# Nanobody mutants against Enhancer of rudimentary homolog

The target is Enhancer of rudimentary homolog, from Mesangiospermae: MANRHTIILMQTSQNRATRTFMDYDSISQAMDGICGLYERKLKELNPAVRNITYDIADLYNFIDGLADMCALVYDHSVKAYLPYDRQWIKQRTFQQLKKLAH

The starting nanobody, numbered sequentially like the target: DVQLVESGGGLVQPGGSLRLSCAASGFALSDLETGWFRQAPGKEREFIGAIKSGDDVIFYAVSVKGRFTISRDNSKNTLYLQMNSLRPEDTAVYYCAALETDADTGEETRYWGQGTLVTVSS

Every structure and binding effect described here is a computational prediction, not a measurement.

1. In the binder's CDR3, Arg110 hydrogen-bonds to the backbone of target Lys99 and Leu100 and rests against His102, while Gly106 and Thr109 make no lasting contact. Does binding get worse or better with G106F, T109Y and R110D? Far worse, the prediction says. No reliable bound structure emerges. Losing arginine's hydrogen bonds is a plausible cause, though the new aromatic rings may contribute.

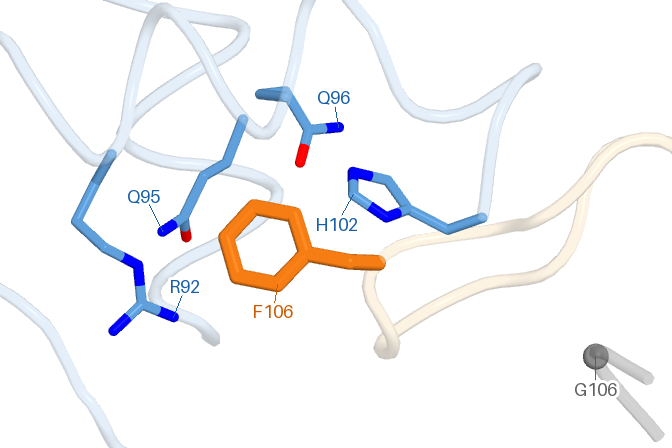
G106F laid onto the reference pose near target Arg92, Gln95, Gln96 and His102, with the old side chain gray, the new one orange and target residues blue. The close-ups each come from a single predicted structure, whose polar contacts are dashed; the text goes by what most predictions agree on, which may be fewer bonds.

2. Binder Val57, in CDR2, lies against target Glu39 and Tyr54. Following V57I and the charge-preserving R110K, how does the mutant compare with the reference, still the starting design? It is predicted to bind worse. Ile57 adds target Lys43, and Lys110 bonds to the backbone of target Lys99, Leu100 and His102. Binder Lys65 loses its packing on target Tyr54, but otherwise the contacts do little to explain the decline.

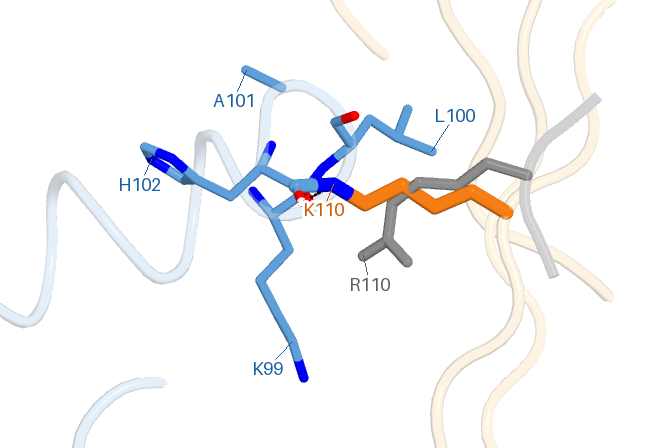
R110K with target Lys99, Leu100, Ala101 and His102.

3. Binder Gly35 in CDR1 grazes target Leu100, while Ile58 in CDR2 pairs its backbone with target Ile52 and Tyr54 and touches Thr53. Where would you sort G35Y with I58V: stronger, weaker or unchanged? Much weaker, as computed. The mutant cannot be placed with confidence. Tyrosine may not fit where glycine sits, or valine may support the strand pairing less well.

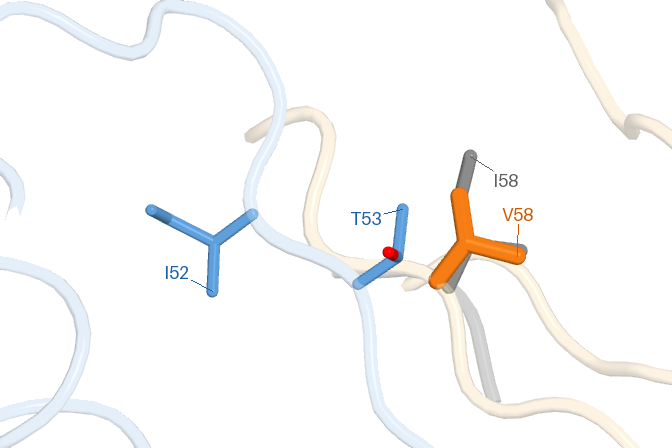
I58V with target Ile52 and Thr53.

4. Binder Phe59 in CDR2 nestles among target Tyr54, Asp55, Ile56, Phe94 and Leu97, and Thr34 in CDR1 brushes target Leu100. Would you expect T34E with F59S to loosen the hold? Yes, the predicted hold loosens greatly, leaving no dependable pose. Small, polar serine probably leaves a largely hydrophobic pocket unfilled, although the added glutamate could also hurt.

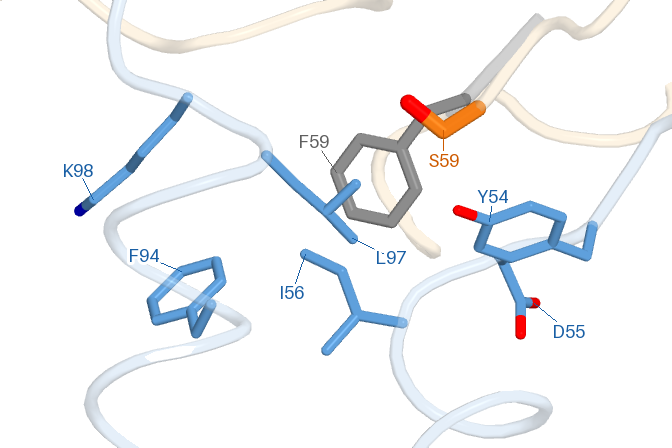
F59S among target Tyr54, Ile56, Phe94 and Leu97.

5. Suppose the binder's ring in that pocket grows, while its arginine beside target Lys99, Leu100 and His102 is removed. Is binding worse or better with F59W and R110G? Far worse, by the calculation, with no trustworthy complex. Tryptophan may be too bulky, and glycine has no side chain to offer hydrogen bonds. Either could account for the loss.

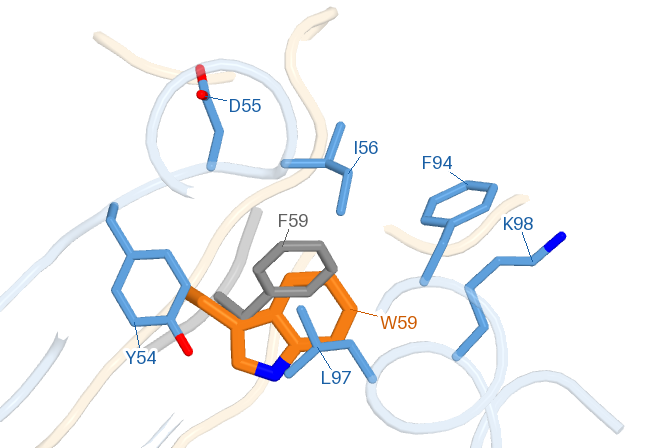
F59W among target Tyr54, Ile56, Phe94 and Leu97.

6. In the binder's CDR2, Asp55 forms a salt bridge with target Lys43, Asp56 skims target Asn51 and Ile52, and Val57 meets target Glu39 and Tyr54. How does a mutant with D55E, D56N and V57I compare? It is predicted to bind better, and becomes the reference. Glu55 keeps the bridge. Asn56 packs against and hydrogen-bonds to target Asn51, and pairs its backbone with target Ile52. Ile57 trades target Tyr54 for Lys43. The longer strand pairing plausibly helps, but the mutations cannot be credited separately.

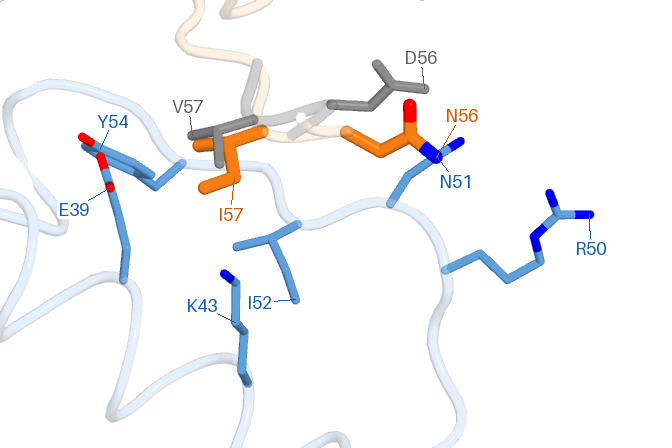
V57I and D56N with target Glu39, Lys43, Asn51, Ile52 and Tyr54.

7. Binder Ala97 in CDR3 sits against target Leu100, which Arg110 also engages, and Phe59 occupies the pocket. Which bin suits F59I, A97I and R110A: stronger, weaker or unchanged? Far weaker, in the model. No convincing pose is found, perhaps because the aromatic ring and arginine's bonds vanish together while Ile97 crowds the target.

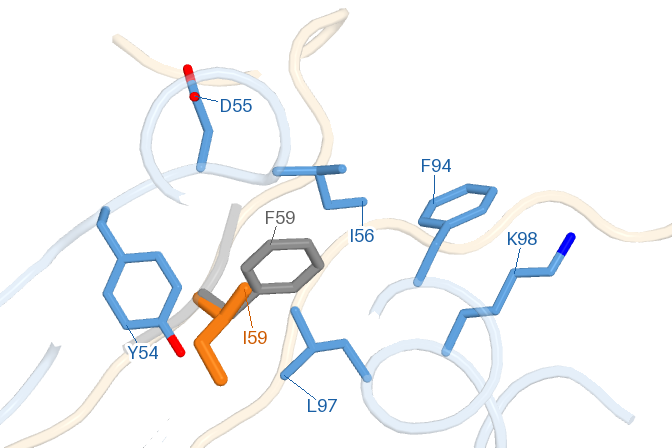
F59I among target Tyr54, Ile56, Phe94 and Leu97.

8. Binder Ile58 now touches target Asn51 as well as Thr53, and Arg110 still holds the target's C-terminal backbone. Should I58V with R110M loosen the grip? Yes, the computed grip is far looser, and the placement uncertain. Methionine is long but lacks arginine's charge and hydrogen-bond donors, which may matter. Valine's share remains unknown.

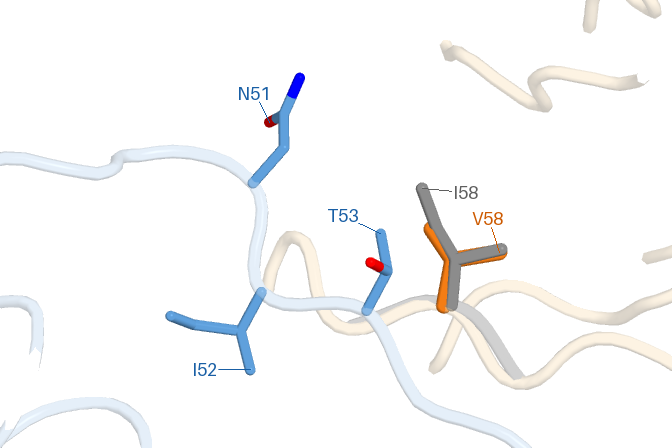
I58V with target Asn51, Ile52 and Thr53.

9. Binder Glu55 bridges to target Lys43, Ile57 contacts target Glu39 and Lys43, and Arg110 bonds to target Lys99 and Leu100. Can you tell me whether binding to the target gets worse or better with E55D, I57V and R110D? Much worse, by prediction. Asp55 keeps the bridge, but Val57 loses Lys43 and Asp110 only grazes target Leu100 and His102. Binder Glu33 takes over from Ala97 against Leu100. Short, acidic aspartate cannot donate arginine's hydrogen bonds, which probably compounds the two reversions.

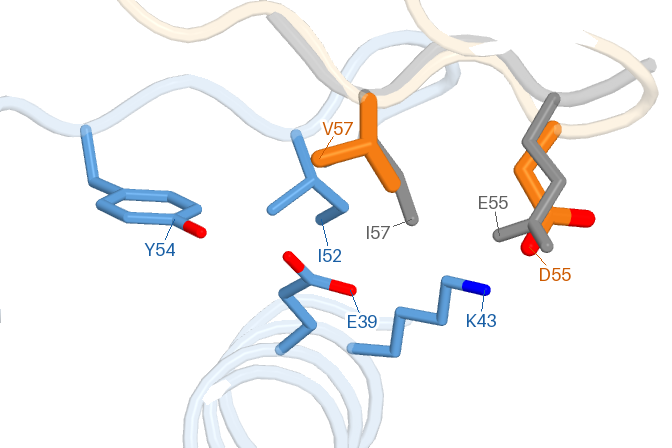
I57V and E55D with target Glu39, Lys43, Ile52 and Tyr54.

10. Binder Leu99 in CDR3 leans on target Lys99 and Leu100, and Thr34 just reaches the latter. After T34L and L99R, how does the mutant stand against the reference? Its modelled binding is far worse, with no settled pose. Arginine would bring positive charge beside a lysine and a leucine, a likely mismatch, though Leu34 may also intrude.

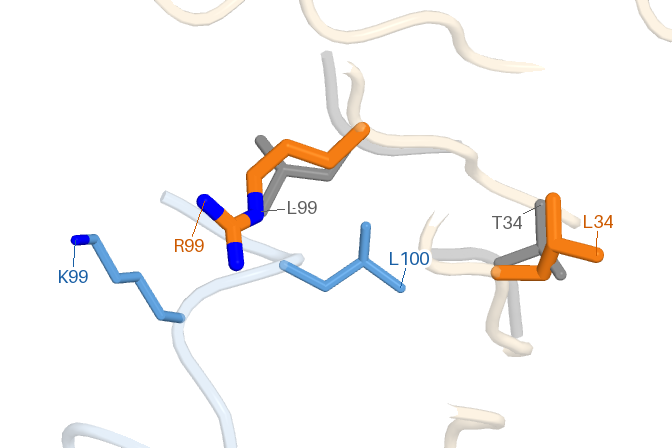
L99R and T34L with target Lys99 and Leu100.

11. Binder Asn56 bonds to target Asn51 and Ile52, and Phe59 reaches into the pocket beside target Tyr54. Do N56P and F59P belong under stronger, weaker or unchanged? Far weaker, the computation suggests, and it yields no credible complex. Proline lacks an amide hydrogen and restricts the backbone, so two of them probably distort the paired strand, besides removing the ring.

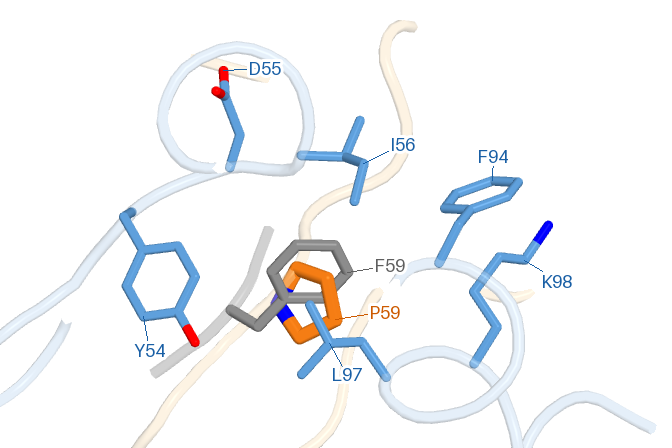
F59P among target Tyr54, Ile56, Phe94 and Leu97.

12. Binder Ala97 and Leu99 both present nonpolar surface to target Leu100. Would A97R with L99H loosen the hold? Yes, severely, according to the prediction. The bound arrangement is unresolved, but bulky, polar side chains seem poorly suited to enclosing a leucine, which offers them little in return for shedding water.

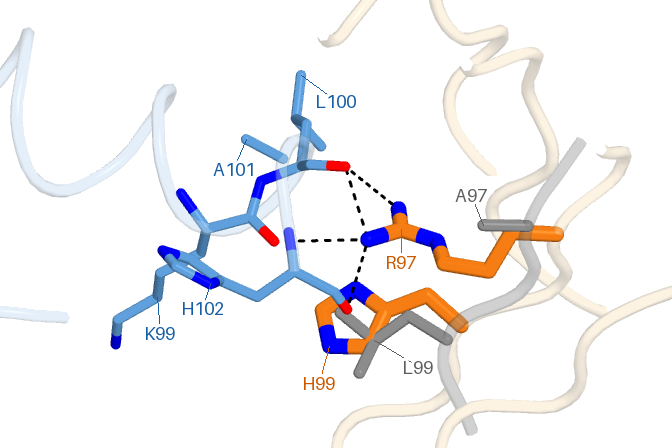
A97R and L99H with target Lys99, Leu100, Ala101 and His102.

13. Binder Glu55 pairs with target Lys43, and Phe59 spans the pocket from target Tyr54 to Phe94. Would you say binding gets worse or better with E55R and F59Y? Far worse, as modelled. Arg55 switches to a bridge with target Glu39. Tyr59 keeps target Tyr54 and Leu97 and bonds to the latter's backbone, but loses Asp55, Ile56 and Phe94. Elsewhere, binder Phe47 leaves target Lys98, Ile57 leaves target Lys43, and Asn56 loses its bond to target Asn51. The new polar contacts apparently do not repay the disturbed packing.

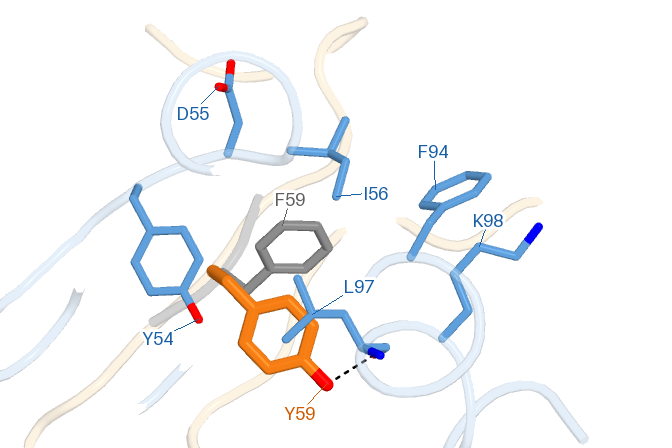
F59Y among target Tyr54, Asp55, Ile56, Phe94, Leu97 and Lys98.

14. Binder Lys52 in CDR2 forms a salt bridge with target Glu39, and Thr34 lies at the fringe of target Leu100. How does T34M with K52R compare with the reference? It is expected to bind worse. Arg52 retains the bridge and Met34 remains marginal, so the contacts leave this result unexplained.

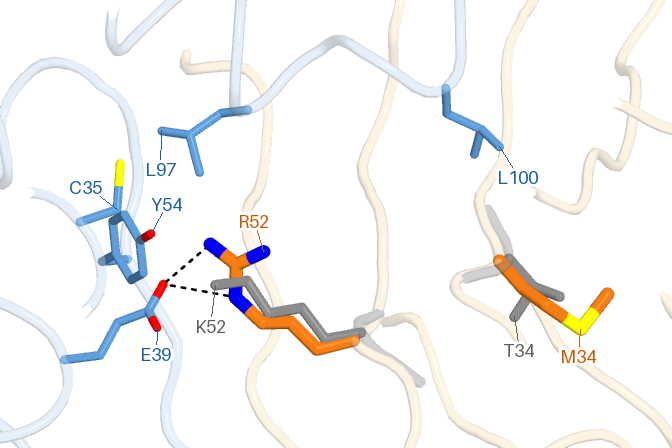
K52R and T34M with target Glu39, Tyr54, Leu97 and Leu100.

15. Binder Ile57 rests on target Glu39 and Lys43, while Thr34 skims target Leu100 and Arg110 bonds to its backbone. How would you sort T34V, I57E and R110L: stronger, weaker or unchanged? Much weaker, by prediction, with no reliable placement. Glu57 may be repelled by target Glu39, and leucine's side chain cannot replace arginine's hydrogen bonds.

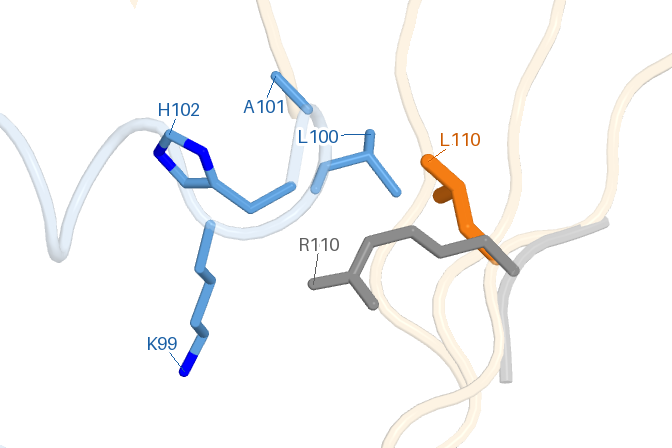
R110L laid onto the reference pose near target Lys99, Leu100, Ala101 and His102.

16. Binder Glu108 in CDR3 hardly reaches target Lys99, whose backbone Arg110 engages. Do you expect E108R with R110N to loosen the grip? Yes, the modelled grip loosens sharply. Arg108 stays peripheral, while Asn110 bonds to the backbone of target Leu100 and His102 but not Lys99. Hydrogen bonding alone may be insufficient here, and a positive charge near that lysine could add a penalty.

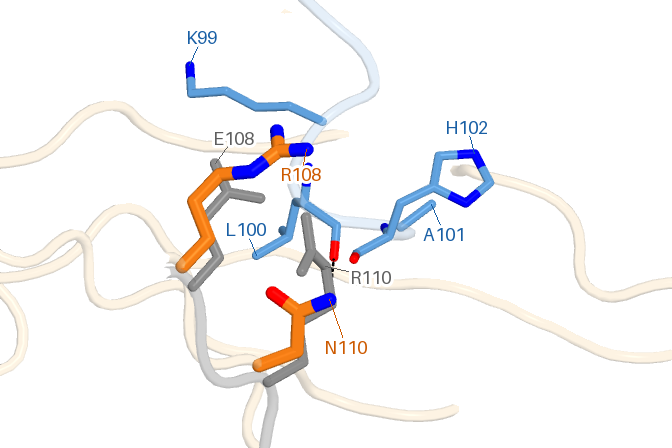
R110N and E108R with target Lys99, Leu100, Ala101 and His102.

17. Binder Ala97 contacts target Leu100 directly, and Thr34 does so only faintly. Does binding get worse or better with the large hydrophobic rings of T34W and A97F? Far worse, the model indicates, and it gives no dependable structure. Nonpolar chemistry suits a leucine, so the likelier trouble is lack of room.

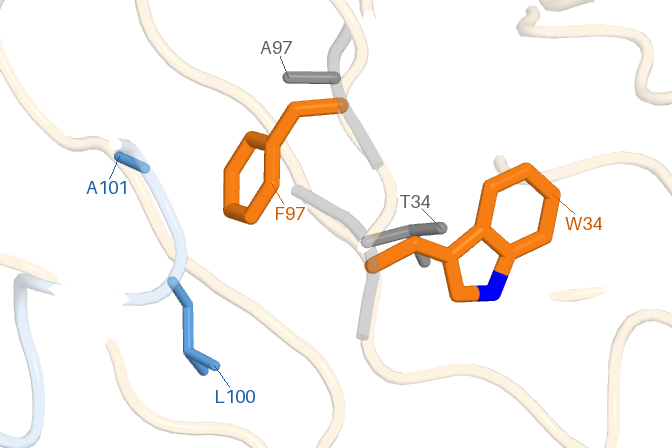
A97F and T34W with target Leu100 and Ala101.

18. Neither binder Leu29 in CDR1 nor Ser53 in CDR2 keeps steady contact with the target. Following L29V and S53A, how does the mutant compare? It is predicted to bind better, and both mutations enter the reference. Neither new residue engages the target, and binder Asn56 even loses its bond to target Asn51. The contacts do not explain the gain, though an effect on loop shape is possible.

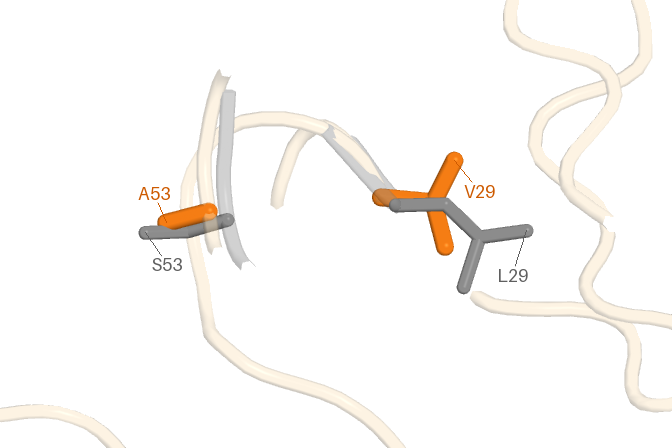
L29V and S53A, with no target residue close enough to be drawn.

19. Binder Ser30 in CDR1 has no regular target partner, and Ala98 in CDR3 only brushes target Leu100. Are S30R and A98Y filed under stronger, weaker or unchanged? Stronger, as computed, and both are kept. Arg30 still lacks a partner and Tyr98 remains marginal. Elsewhere, binder Arg45 bonds to the backbone of target His102, Phe47 gains target Ala101, and Asn56 regains its bond to target Asn51. Binder Glu33 loses a bridge to target Lys99, and Phe37 leaves target Leu100. The benefit may be indirect, through a small shift in seating.

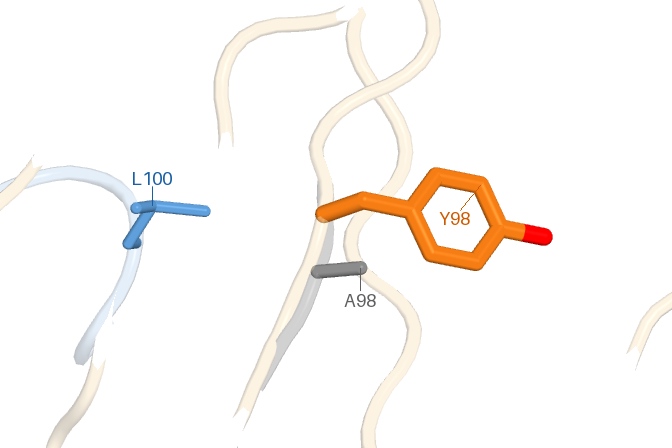
A98Y with target Leu100.

The best design overall carries L29V, S30R, S53A, D55E, D56N, V57I and A98Y, and is predicted to bind far better than the start, with a confidently modelled interface: DVQLVESGGGLVQPGGSLRLSCAASGFAVRDLETGWFRQAPGKEREFIGAIKAGENIIFYAVSVKGRFTISRDNSKNTLYLQMNSLRPEDTAVYYCAYLETDADTGEETRYWGQGTLVTVSS

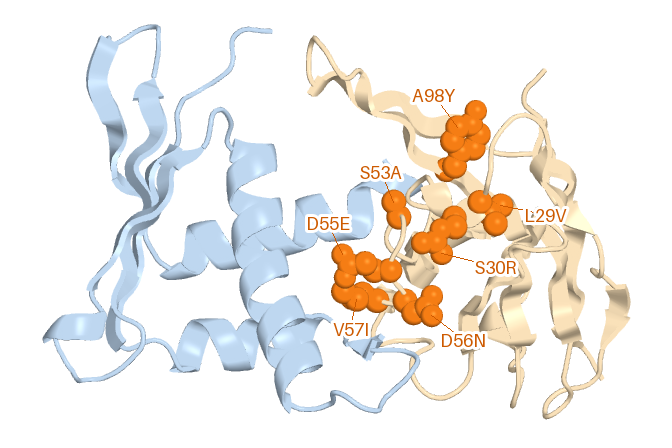
The whole final complex, with the target pale blue, the binder pale orange and side chains that differ from the start as orange spheres.

What, then, does this target want? The predictions favor a binder strand whose residues 56, 58 and 60 pair with the backbone of target Ile52 and Tyr54, with asparagine at 56, isoleucines at 57 and 58, and Phe59 in the hydrophobic pocket. Complementary charges surround it: binder Lys52 meets target Glu39, Glu55 meets target Lys43, and Lys65 meets target Asp55 and Asp58.

At the target's C-terminal end, the predictions favor binder Arg110 for backbone hydrogen bonds, nonpolar Leu99, a small residue at 97 and Glu108 opposite target Lys99, supported by framework Phe37, Arg45 and Phe47. They disfavor prolines in the paired strand, bulk at binder positions 34, 35 and 97, and polar replacements for Leu99. Every mutant that alters Phe59 or Arg110, even conservatively, has poorer predicted binding. Because mutations always come in groups, these preferences remain inferences about individual positions.